# A minibinder on the helical face of a pectinesterase inhibitor-like protein

The surface covered by the binder was a helical face of pectinesterase inhibitor 3-like, a protein from Tripterygium wilfordii. Small alanine and serine side chains lay at its centre, with larger hydrophobic residues and a patch of aspartates and glutamates beside them. The binder was a helical miniprotein of 81 residues.

The target, which may be one domain of the full protein: MRMNCLAFLSLLFTLLPFHLQSISTGTAYIHRSCNSTDDPKLCCKTLSRYPRVVQSNPARLARVAISVSHSHVNGVAAYLSNIINSREVSPTPIKDCADFLSDATEEIGDSLGQMREMGEDPGAPDFGSNVSNVETWMSAAFAYEELCKDELEYVTDVEMKKDLFDRVHHVQKITLNALGFAIEEECEHIRNILKMYEIASGQKVNLQKSSVFYSPNTKDDTKQAISLQYHPYG

The starting binder: SLAEINAETREVLRSPGMDDAKAKRLIALNQRYKDYYAAHPGNITALIMAEVILGILERAQAANPDLRKEEIAAIRQDFAR

A model of the two together, with the target as the first chain:
């Protein structure tokens, strides 16, 4: 746990050179960003050690969160693999859950690869499409983790069921945090597109209707779908 | 219940490939998750599951453009909002 230590370090950083103030700024940004997640404590616990990498950059925060999700899901997948390999007869629910986690790992890996190739400029021409792909893959990872949790209901060993469920549930929450940050990146890109549309057309767009749900699968040629949702009145 | 919808989703996803019958079941599951979300608006899991099913259908449609073309397009339109 680093939250109490980071608060203390933030106070010390006000007395230090610019490079150390950069660490304090990144820490504060991570803390603020985590407050909007479903589990702020877990978000902070997993991300607060990366303030220098994040440096108040939303794209970097999303990338770090995805990397953390990838590492944690791989760890649970390896744990399941060890159980399977240590037994002559592998319980079918554990094997099926491991297959789902393998699928989740692949989706998170694709997301991370895309994030590494895209750069950090939300105004770049391909940024919105590339972030939308990341959202799609991270959502798929979440879904595979959900299905894995449901398979574990068929594990007959009560203590093993609880242990495995808790491990998968834990990493699913980490994946959800990463998905949330990827969604925030897409929302920011959409907002920039709509701002440019308003300037060019002189029309206002009602963003309130879009705040409840964004479909990650409307990406491709479908910047038009965003425009259609936000049709100017008149 | 959500667990019941998830159980059918696991069953459908166990089969390899994407034939017409699998696509039809996934389309029905997409609607079941949306109905569950409408009855339980705080359940973000149901919403995410519905979105993921659309993504699976869209990936399959890229390989077979005629696969349930109009039904998948209707689902895509629902989520564009």
């Amino acid at each position: 746990m680093r939250m109490n230590c980071l608060a203390f370090l933030s106070l010390l950083f006000t007395l230090l050179p610019f490079h150390l103030q950069s660490i304090s700024t990144g820490t504060a940004y991570i803390h603020r960003s985590c407050n909007s997640t479903d589990d702020p404590k877990l978000c902070c616990k997993t991300l607060s050690r990366y303030p220098r990498v994040v440096q108040s950059n939303p794209a970097r925060l999303a990338r770090v969160a995805i990397s953390v999700s990838h590492s944690h899901v791989n760890g649970v997948a390896a744990y399941l693999s060890n159980i399977i390999n240590s037994r002559e007869v592998s319980p079918t629910p554990i094997k099926d859950c491991a297959d789902f986690l393998s699928d989740a790992t692949e989706e998170i890996g694709d997301s991370l690869g895309q994030m590494r190739e895209m750069g950090e400029d939300p105004g770049a021409p391909d940024f919105g499409s590339n972030v939308s792909n990341v959202e799609t893959w991270m959502s798929a990872a979440f879904a595979y983790e959900e299905l894995c949790k449901d398979e574990l209901e068929y594990v007959t060993d009560v203590e093993m069921k609880k242990d495995l469920f808790d491990r998968v549930h834990h990493v699913q929450k980490i994946t959800l945090n990463a998905l949330g940050f990827a969604i925030e990146e897409e929302c920011e890109h959409i907002r920039n597109i709509l701002k440019m549309y308003e300037i060019a057309s002189g029309q206002k767009v009602n963003l309130q209707k879009s705040s409840v749900f964004y479909s990650p699968n409307t990406k491709d040629d479908t910047k038009q779908a965003i425009s259609l949702q936000y049709h100017p009145y008149g | 219940s959500l667990a019941e919808i998830n159980a059918e989703t696991r069953e459908v996803l166990r089969s390899p490939g994407m034939d017409d019958a699998k696509a039809k079941r996934l389309i029905a599951l997409n609607q079941r998750y949306k109905d569950y979300y409408a009855a339980h608006p705080g359940n973000i899991t149901a919403l995410i599951m519905a979105e993921v099913i659309l993504g699976i259908l869209e990936r399959a449609q890229a390989a077979n453009p005629d696969l349930r073309k109009e039904e998948i397009a209707a689902i895509r339109q629902d989520f564009a909002r």

All structures and changes in binding described here were predicted by computation, and none was measured.

At the start, the binder's helix 1 faced the acidic patch around the target's Asp150 and Glu151, while helix 3 lay along target residues Ser139 to Leu147. Each variant was made from the current lead, the best design up to that point, and compared with it. Substitutions always refer to the binder.

## Helix 3 and the acidic patch

The first variant, G55R, replaced a helix 3 glycine that had no steady contact with the target. Predicted affinity decreased relative to the starting design. The variant could not be placed on the target with confidence, so its contacts were unknown. Arginine is long and charged, and it may have found too little room where glycine had needed almost none.

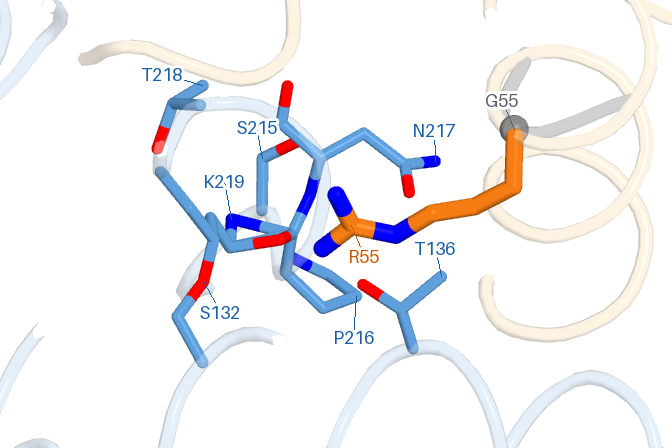
G55R overlaid on the earlier pose near target Ser132, Thr136 and Asn217, with the old side chain in gray, the new one in orange and target residues in blue. Throughout, dashed lines are the polar contacts of just the one model drawn; a bond that most other predictions lack is treated as absent in the text.

I48Y changed a helix 3 isoleucine that rested against the target's Ser139 and Phe142. It probably left the binder holding the target less tightly, according to the prediction. No reliable pose emerged. An aromatic ring can pair well with phenylalanine, but tyrosine's larger, flat side chain may not have fitted a space that suited isoleucine.

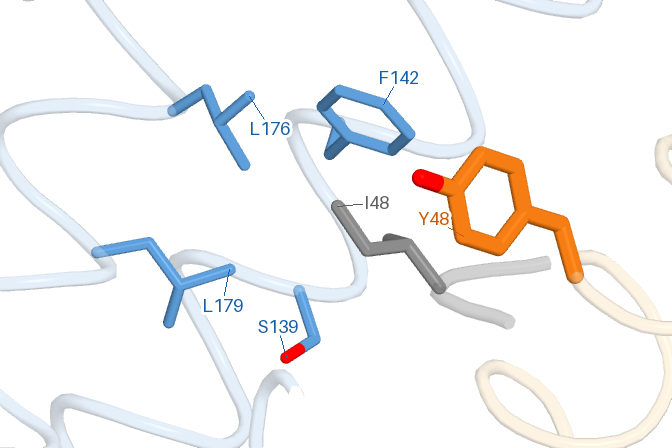
I48Y with target Ser139, Phe142, Leu176 and Leu179.

In helix 1, R14N replaced an arginine that formed salt bridges with the target's Asp96 and Glu151. Against the current lead, it was predicted to make a poorer binder, and its position on the target was uncertain. Asparagine is short and neutral, so it presumably could neither reach those carboxylates nor balance their charge.

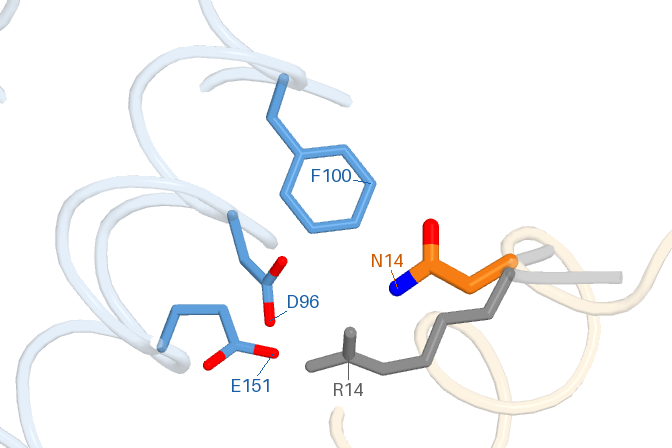
R14N superposed on the earlier pose, beside target Asp96, Phe100 and Glu151.

E51R/R59L altered two helix 3 residues: Glu51, which only grazed the target's Ser139, and Arg59, which formed a salt bridge with its Glu107. In terms of predicted binding, the pair was neither a gain nor a loss, and it was not kept. The pose shifted, and neither new residue held a steady contact. The Arg59 bridge may have been dispensable, or removing the negative charge at position 51 may have offset its loss.

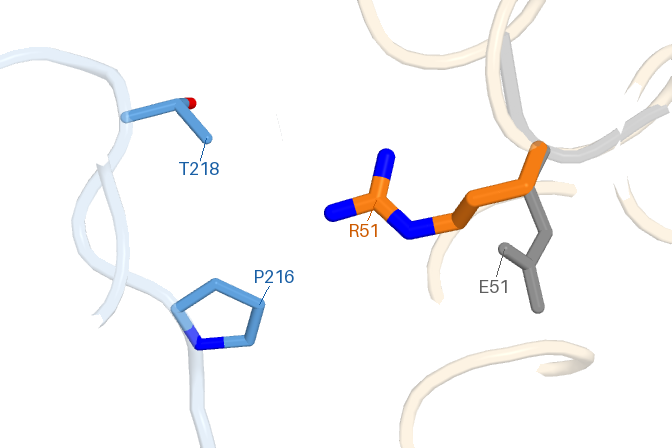
E51R near target Pro216 and Thr218, with the old binder laid onto the new pose.

R10D reversed the charge of a helix 1 arginine that lay against the target's Phe100, Leu147, Asp150 and Glu151 and formed salt bridges with the last two. The variant's computed binding trailed that of the current lead, with no well-defined pose. Aspartate would have brought a negative charge toward an acidic surface, and it lacked the long stem with which arginine covered the hydrophobic residues.

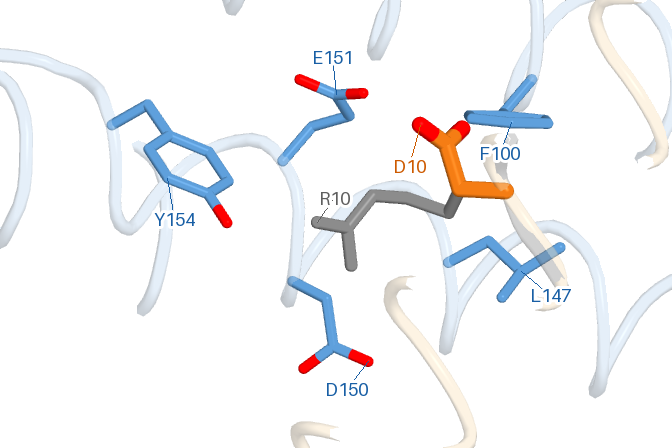
R10D on the earlier pose, among target Phe100, Leu147, Asp150, Glu151 and Tyr154.

## The centre of the face and its borders

The binder's Val52, in helix 3, sat on the target's Ser139, Ala140 and Ala143. Following V52Q, expected affinity fell below that of the current lead. The model offered no trustworthy arrangement of the two chains. Target side chains this small let a partner helix come close, and the longer glutamine may have been hard to accommodate between them.

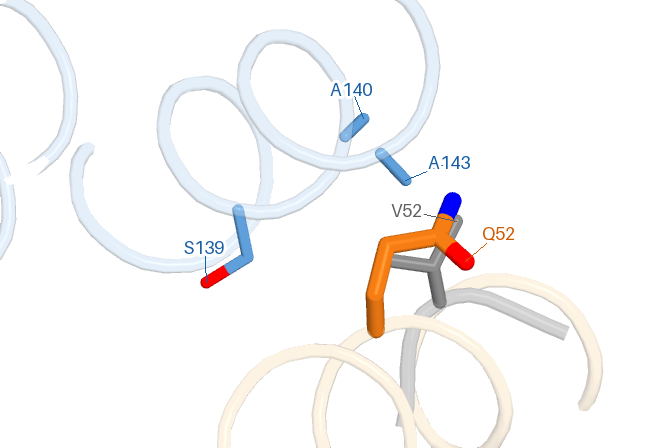
V52Q opposite target Ser139, Ala140 and Ala143.

V52L tested a hydrophobic replacement over the same serine and alanines. It too was predicted to loosen the binder's hold, and the pose was again unresolved. Since a polar and a nonpolar residue had both fared worse, their extra length seemed a likelier cause than their chemistry.

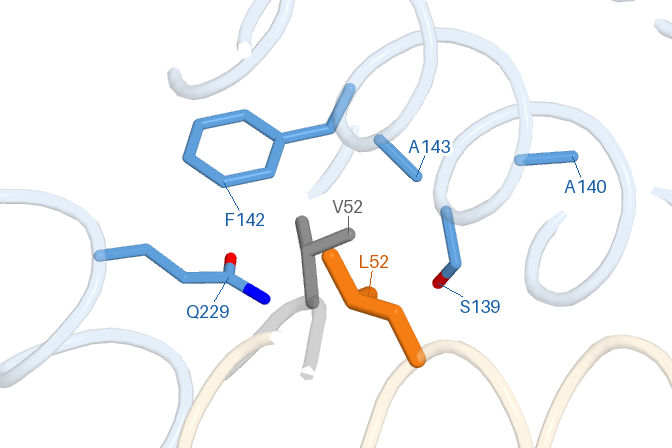
V52L with target Ser139, Ala140, Phe142 and Ala143.

R10I returned to the arginine spanning the target's Phe100, Leu147, Asp150 and Glu151. The result was predicted to be a weaker binder than the current lead, with no dependable placement. Isoleucine avoided the repulsion expected of aspartate, but it could not form salt bridges, which suggested that the positive charge itself was useful.

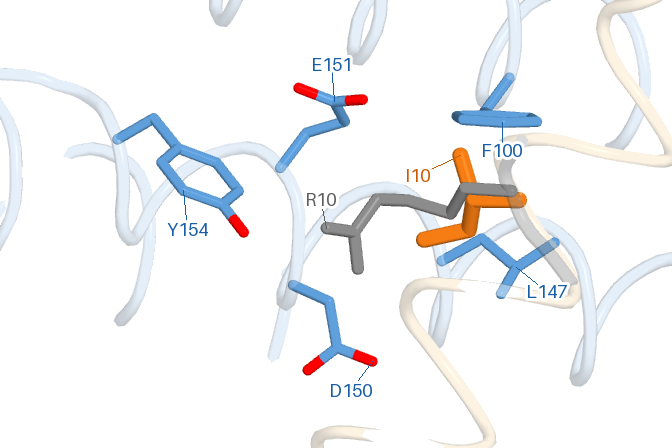
R10I overlaid on the earlier pose, with target Phe100, Leu147, Asp150 and Glu151.

L47V shortened a helix 3 leucine that made no steady contact with the target. For modelled binding, this was a step backward. The pose was uncertain, and the contacts did not explain the loss. One possibility was the helix itself, since valine branches next to the backbone and suits helices less well than leucine.

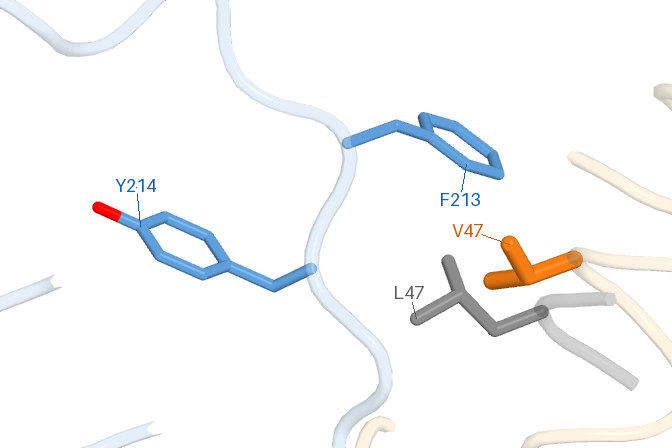
L47V near target Phe213 and Tyr214.

M49N/F79H replaced Met49 in helix 3, which lay across the target's Ala143, Glu146 and Leu147, and Phe79 in helix 4, which just brushed its Phe213. Predicted binding fell short of the current lead's, and no convincing complex was obtained. Losing methionine's hydrophobic cover was a plausible cause, although the two substitutions could not be judged separately.

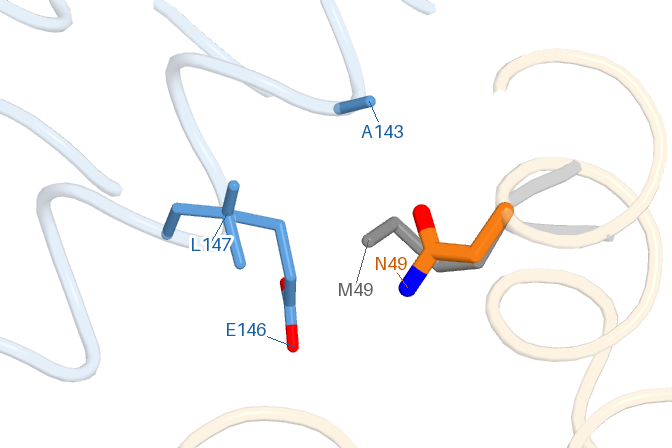
M49N placed on the earlier pose, facing target Ala143, Glu146 and Leu147.

E51Q exchanged the glutamate that grazed the target's Ser139 for its neutral amide counterpart. Predicted affinity increased, and this variant became the current lead. The pose shifted, Gln51 settled against the target's Phe213, and the binder's Arg10 lost its salt bridge to Asp150 while keeping the one to Glu151. Removing a negative charge near the target's Glu135 may have eased repulsion. That reading also allowed for the earlier E51R/R59L result, in which any such benefit came together with a lost salt bridge.

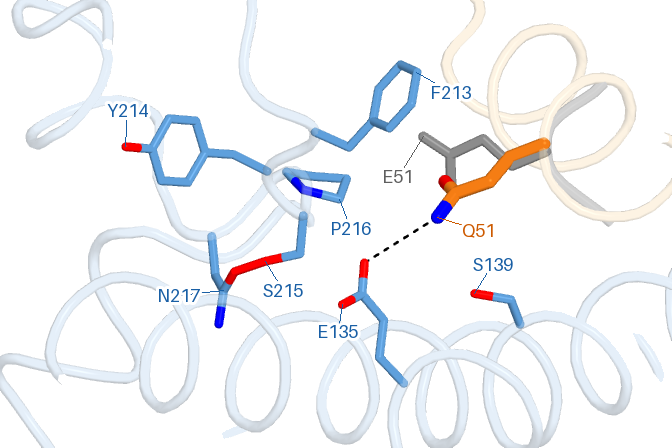
E51Q with target Glu135, Ser139 and Phe213 to Asn217.

## The contacts at Glu151 and Phe142

In the lead carrying E51Q, Arg10 still lay on the target's Phe100, Leu147, Asp150 and Glu151, with a salt bridge to Glu151. R10L probably left the binder binding far less tightly, as modelled. It yielded no credible pose. Leucine might have covered some of the hydrophobic surface, but like isoleucine it offered nothing to the neighbouring carboxylates.

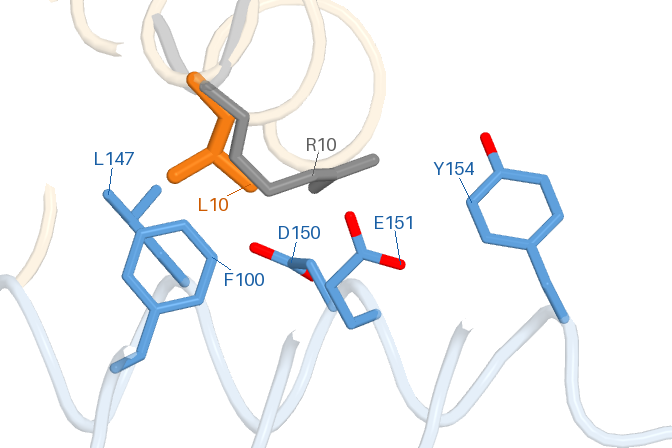
R10L superposed on the earlier pose, near target Phe100, Leu147, Asp150 and Glu151.

R10Q put a neutral polar residue in place of the same arginine and its bridge to Glu151. Against the current lead, it was predicted to give a poorer binder, whose placement remained in doubt. Glutamine can donate hydrogen bonds, but that was apparently insufficient. Acidic, hydrophobic and neutral polar replacements all lacked arginine's combination of reach and positive charge.

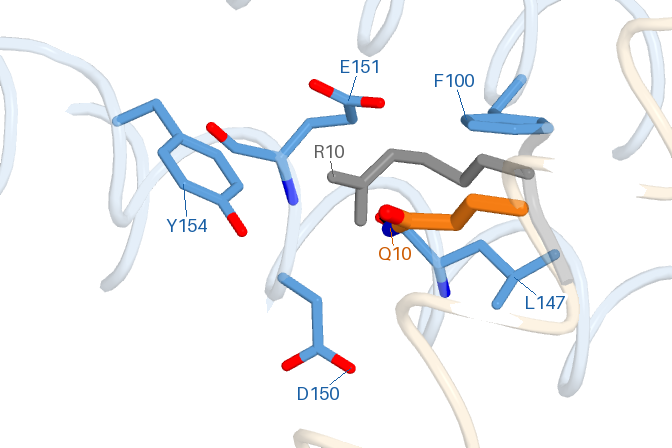
R10Q among target Phe100, Leu147, Asp150, Glu151 and Tyr154.

I48L swapped the isoleucine that now rested on the target's Phe142 for its isomer. In predicted binding, it was a large step backward from the current lead, and no pose could be trusted. The two side chains match in size and differ in where they branch. Taken with I48Y, this suggested that the site was sensitive to shape, and that hydrophobicity alone was not enough.

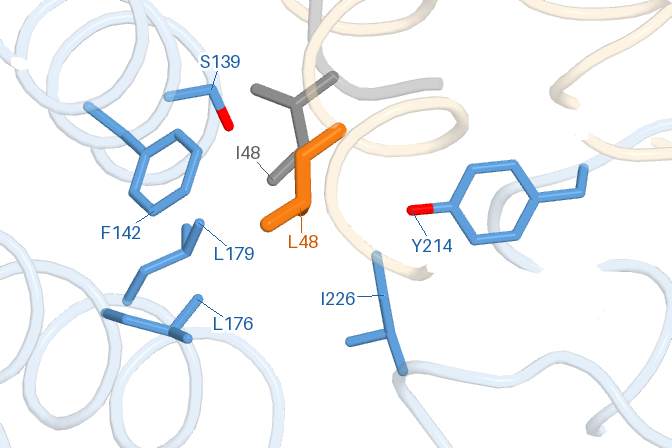
I48L with target Ser139, Phe142, Leu176 and Leu179.

## Along helix 3 and across to helix 1

A21S/L47K changed Ala21 in helix 2, which had no steady target contact, and Leu47, which in the current lead lay against the target's Phe213. Computed binding surpassed that of the lead, and both substitutions were carried forward with E51Q. The pose shifted again. Ser21 made no steady contact, and Lys47 only skimmed the target's His231 and Pro232, so the contacts did little to explain the gain. Lysine suits an exposed helical position better than the valine tried earlier, but neither substitution could be credited alone.

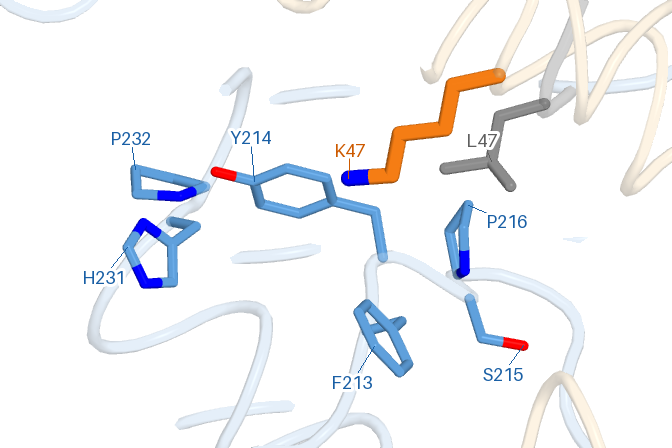
L47K near target Phe213, Tyr214, His231 and Pro232.

V52G removed the side chain that sat on the target's Ser139, Ala140 and Ala143. Predicted affinity rose greatly, and the variant became the current lead. Gly52 made only light contact with those residues and Thr136, but the pose shifted and contacts formed elsewhere. The binder's Ile48 reached Leu179, its Ile56 met Tyr144, and its Arg10 regained the salt bridge to Asp150, although its Asn6 stopped packing against that aspartate.

Glycine usually costs a helix some stability, but here it probably let helix 3 settle closer to the target. This fitted the losses with glutamine and leucine, though those had been tried in the starting design. Even valine may have been holding the helices apart.

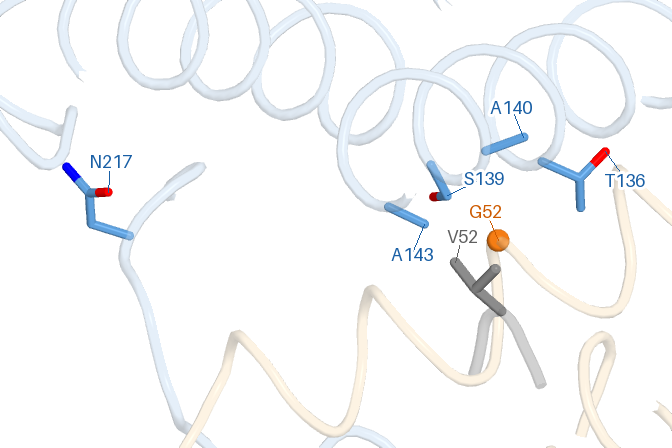
V52G opposite target Thr136, Ser139, Ala140 and Ala143.

N6L/I48L replaced Asn6 in helix 1, which hydrogen-bonded to the target's Asp150, and Ile48, which now lay against its Ser139, Phe142 and Leu179. The pair was predicted to leave the binder binding much less tightly than the current lead. The binder took a different pose, with Leu6 on the target's Ala140, Ala143 and Tyr144, and Leu48 on its Phe142, Ile193 and Leu194. Leucine could not keep the hydrogen bond, but I48L alone had already caused a large predicted loss in an earlier lead, so the part played by N6L stayed unclear.

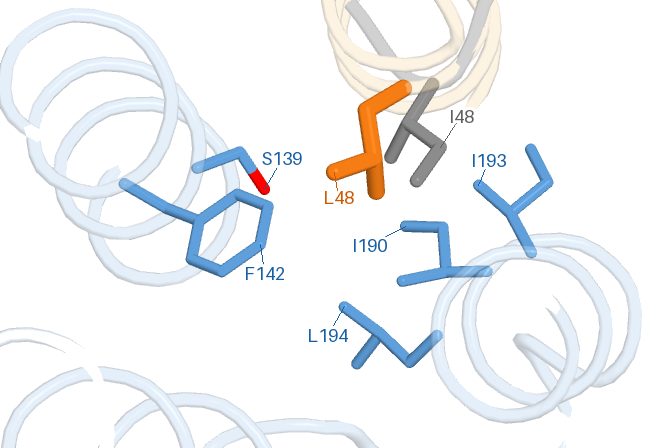
I48L with target Ser139, Phe142, Ile190, Ile193 and Leu194, with the old binder laid onto the new pose.

## The complex as a whole

The best design overall carried A21S/L47K/E51Q/V52G. It was predicted to bind far better than the starting design, and its interface was modelled with confidence.

Its sequence: SLAEINAETREVLRSPGMDDSKAKRLIALNQRYKDYYAAHPGNITAKIMAQGILGILERAQAANPDLRKEEIAAIRQDFAR

In this complex, the binder's Gln51 hydrogen-bonded to the target's Ser139, Leu54 lay on Thr136, and Arg59 formed salt bridges with Glu107 and Asp110. Helix 4 also took part, with Arg76 hydrogen-bonding to the target's Ser132 and Asn133, and Phe79 resting on its Glu135 and Thr136.

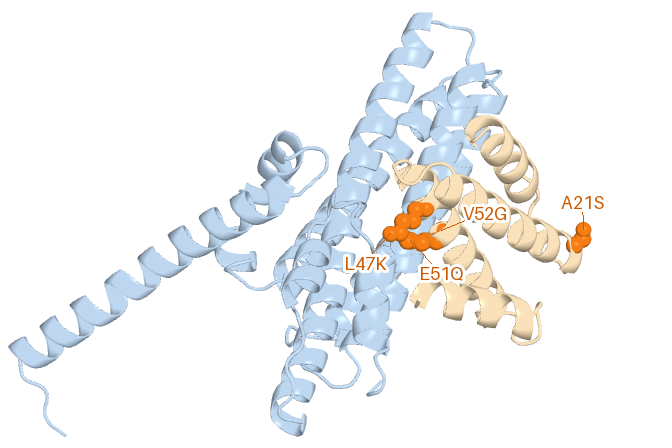
The whole final complex, with the target in pale blue, the binder in pale orange and the side chains that differ from the start as orange spheres.

## What the target asked of a binder

The predictions favored long, positively charged side chains facing the acidic patch: arginine at binder position 10 for the target's Asp150 and Glu151, and at position 14 for its Asp96 and Glu151. Every neutral or acidic replacement tried there lowered predicted binding. Asn6 supplied a hydrogen bond nearby and Arg59 added salt bridges elsewhere, but neither was tested alone.

Along helix 3, they favored isoleucine at position 48 against the target's Phe142 and Leu179, neutral glutamine over glutamate at 51, and glycine at 52 over the target's serine and alanines. Methionine at 49 and lysine at 47 also belonged to the favored design, on weaker evidence from paired substitutions. The choices to avoid were longer side chains at 52, arginine at 55, tyrosine or leucine at 48, and valine at 47. Overall, the modelled target preferred a helix that could lie close against its centre, held on one side by well-fitted hydrophobic residues and on the other by arginines.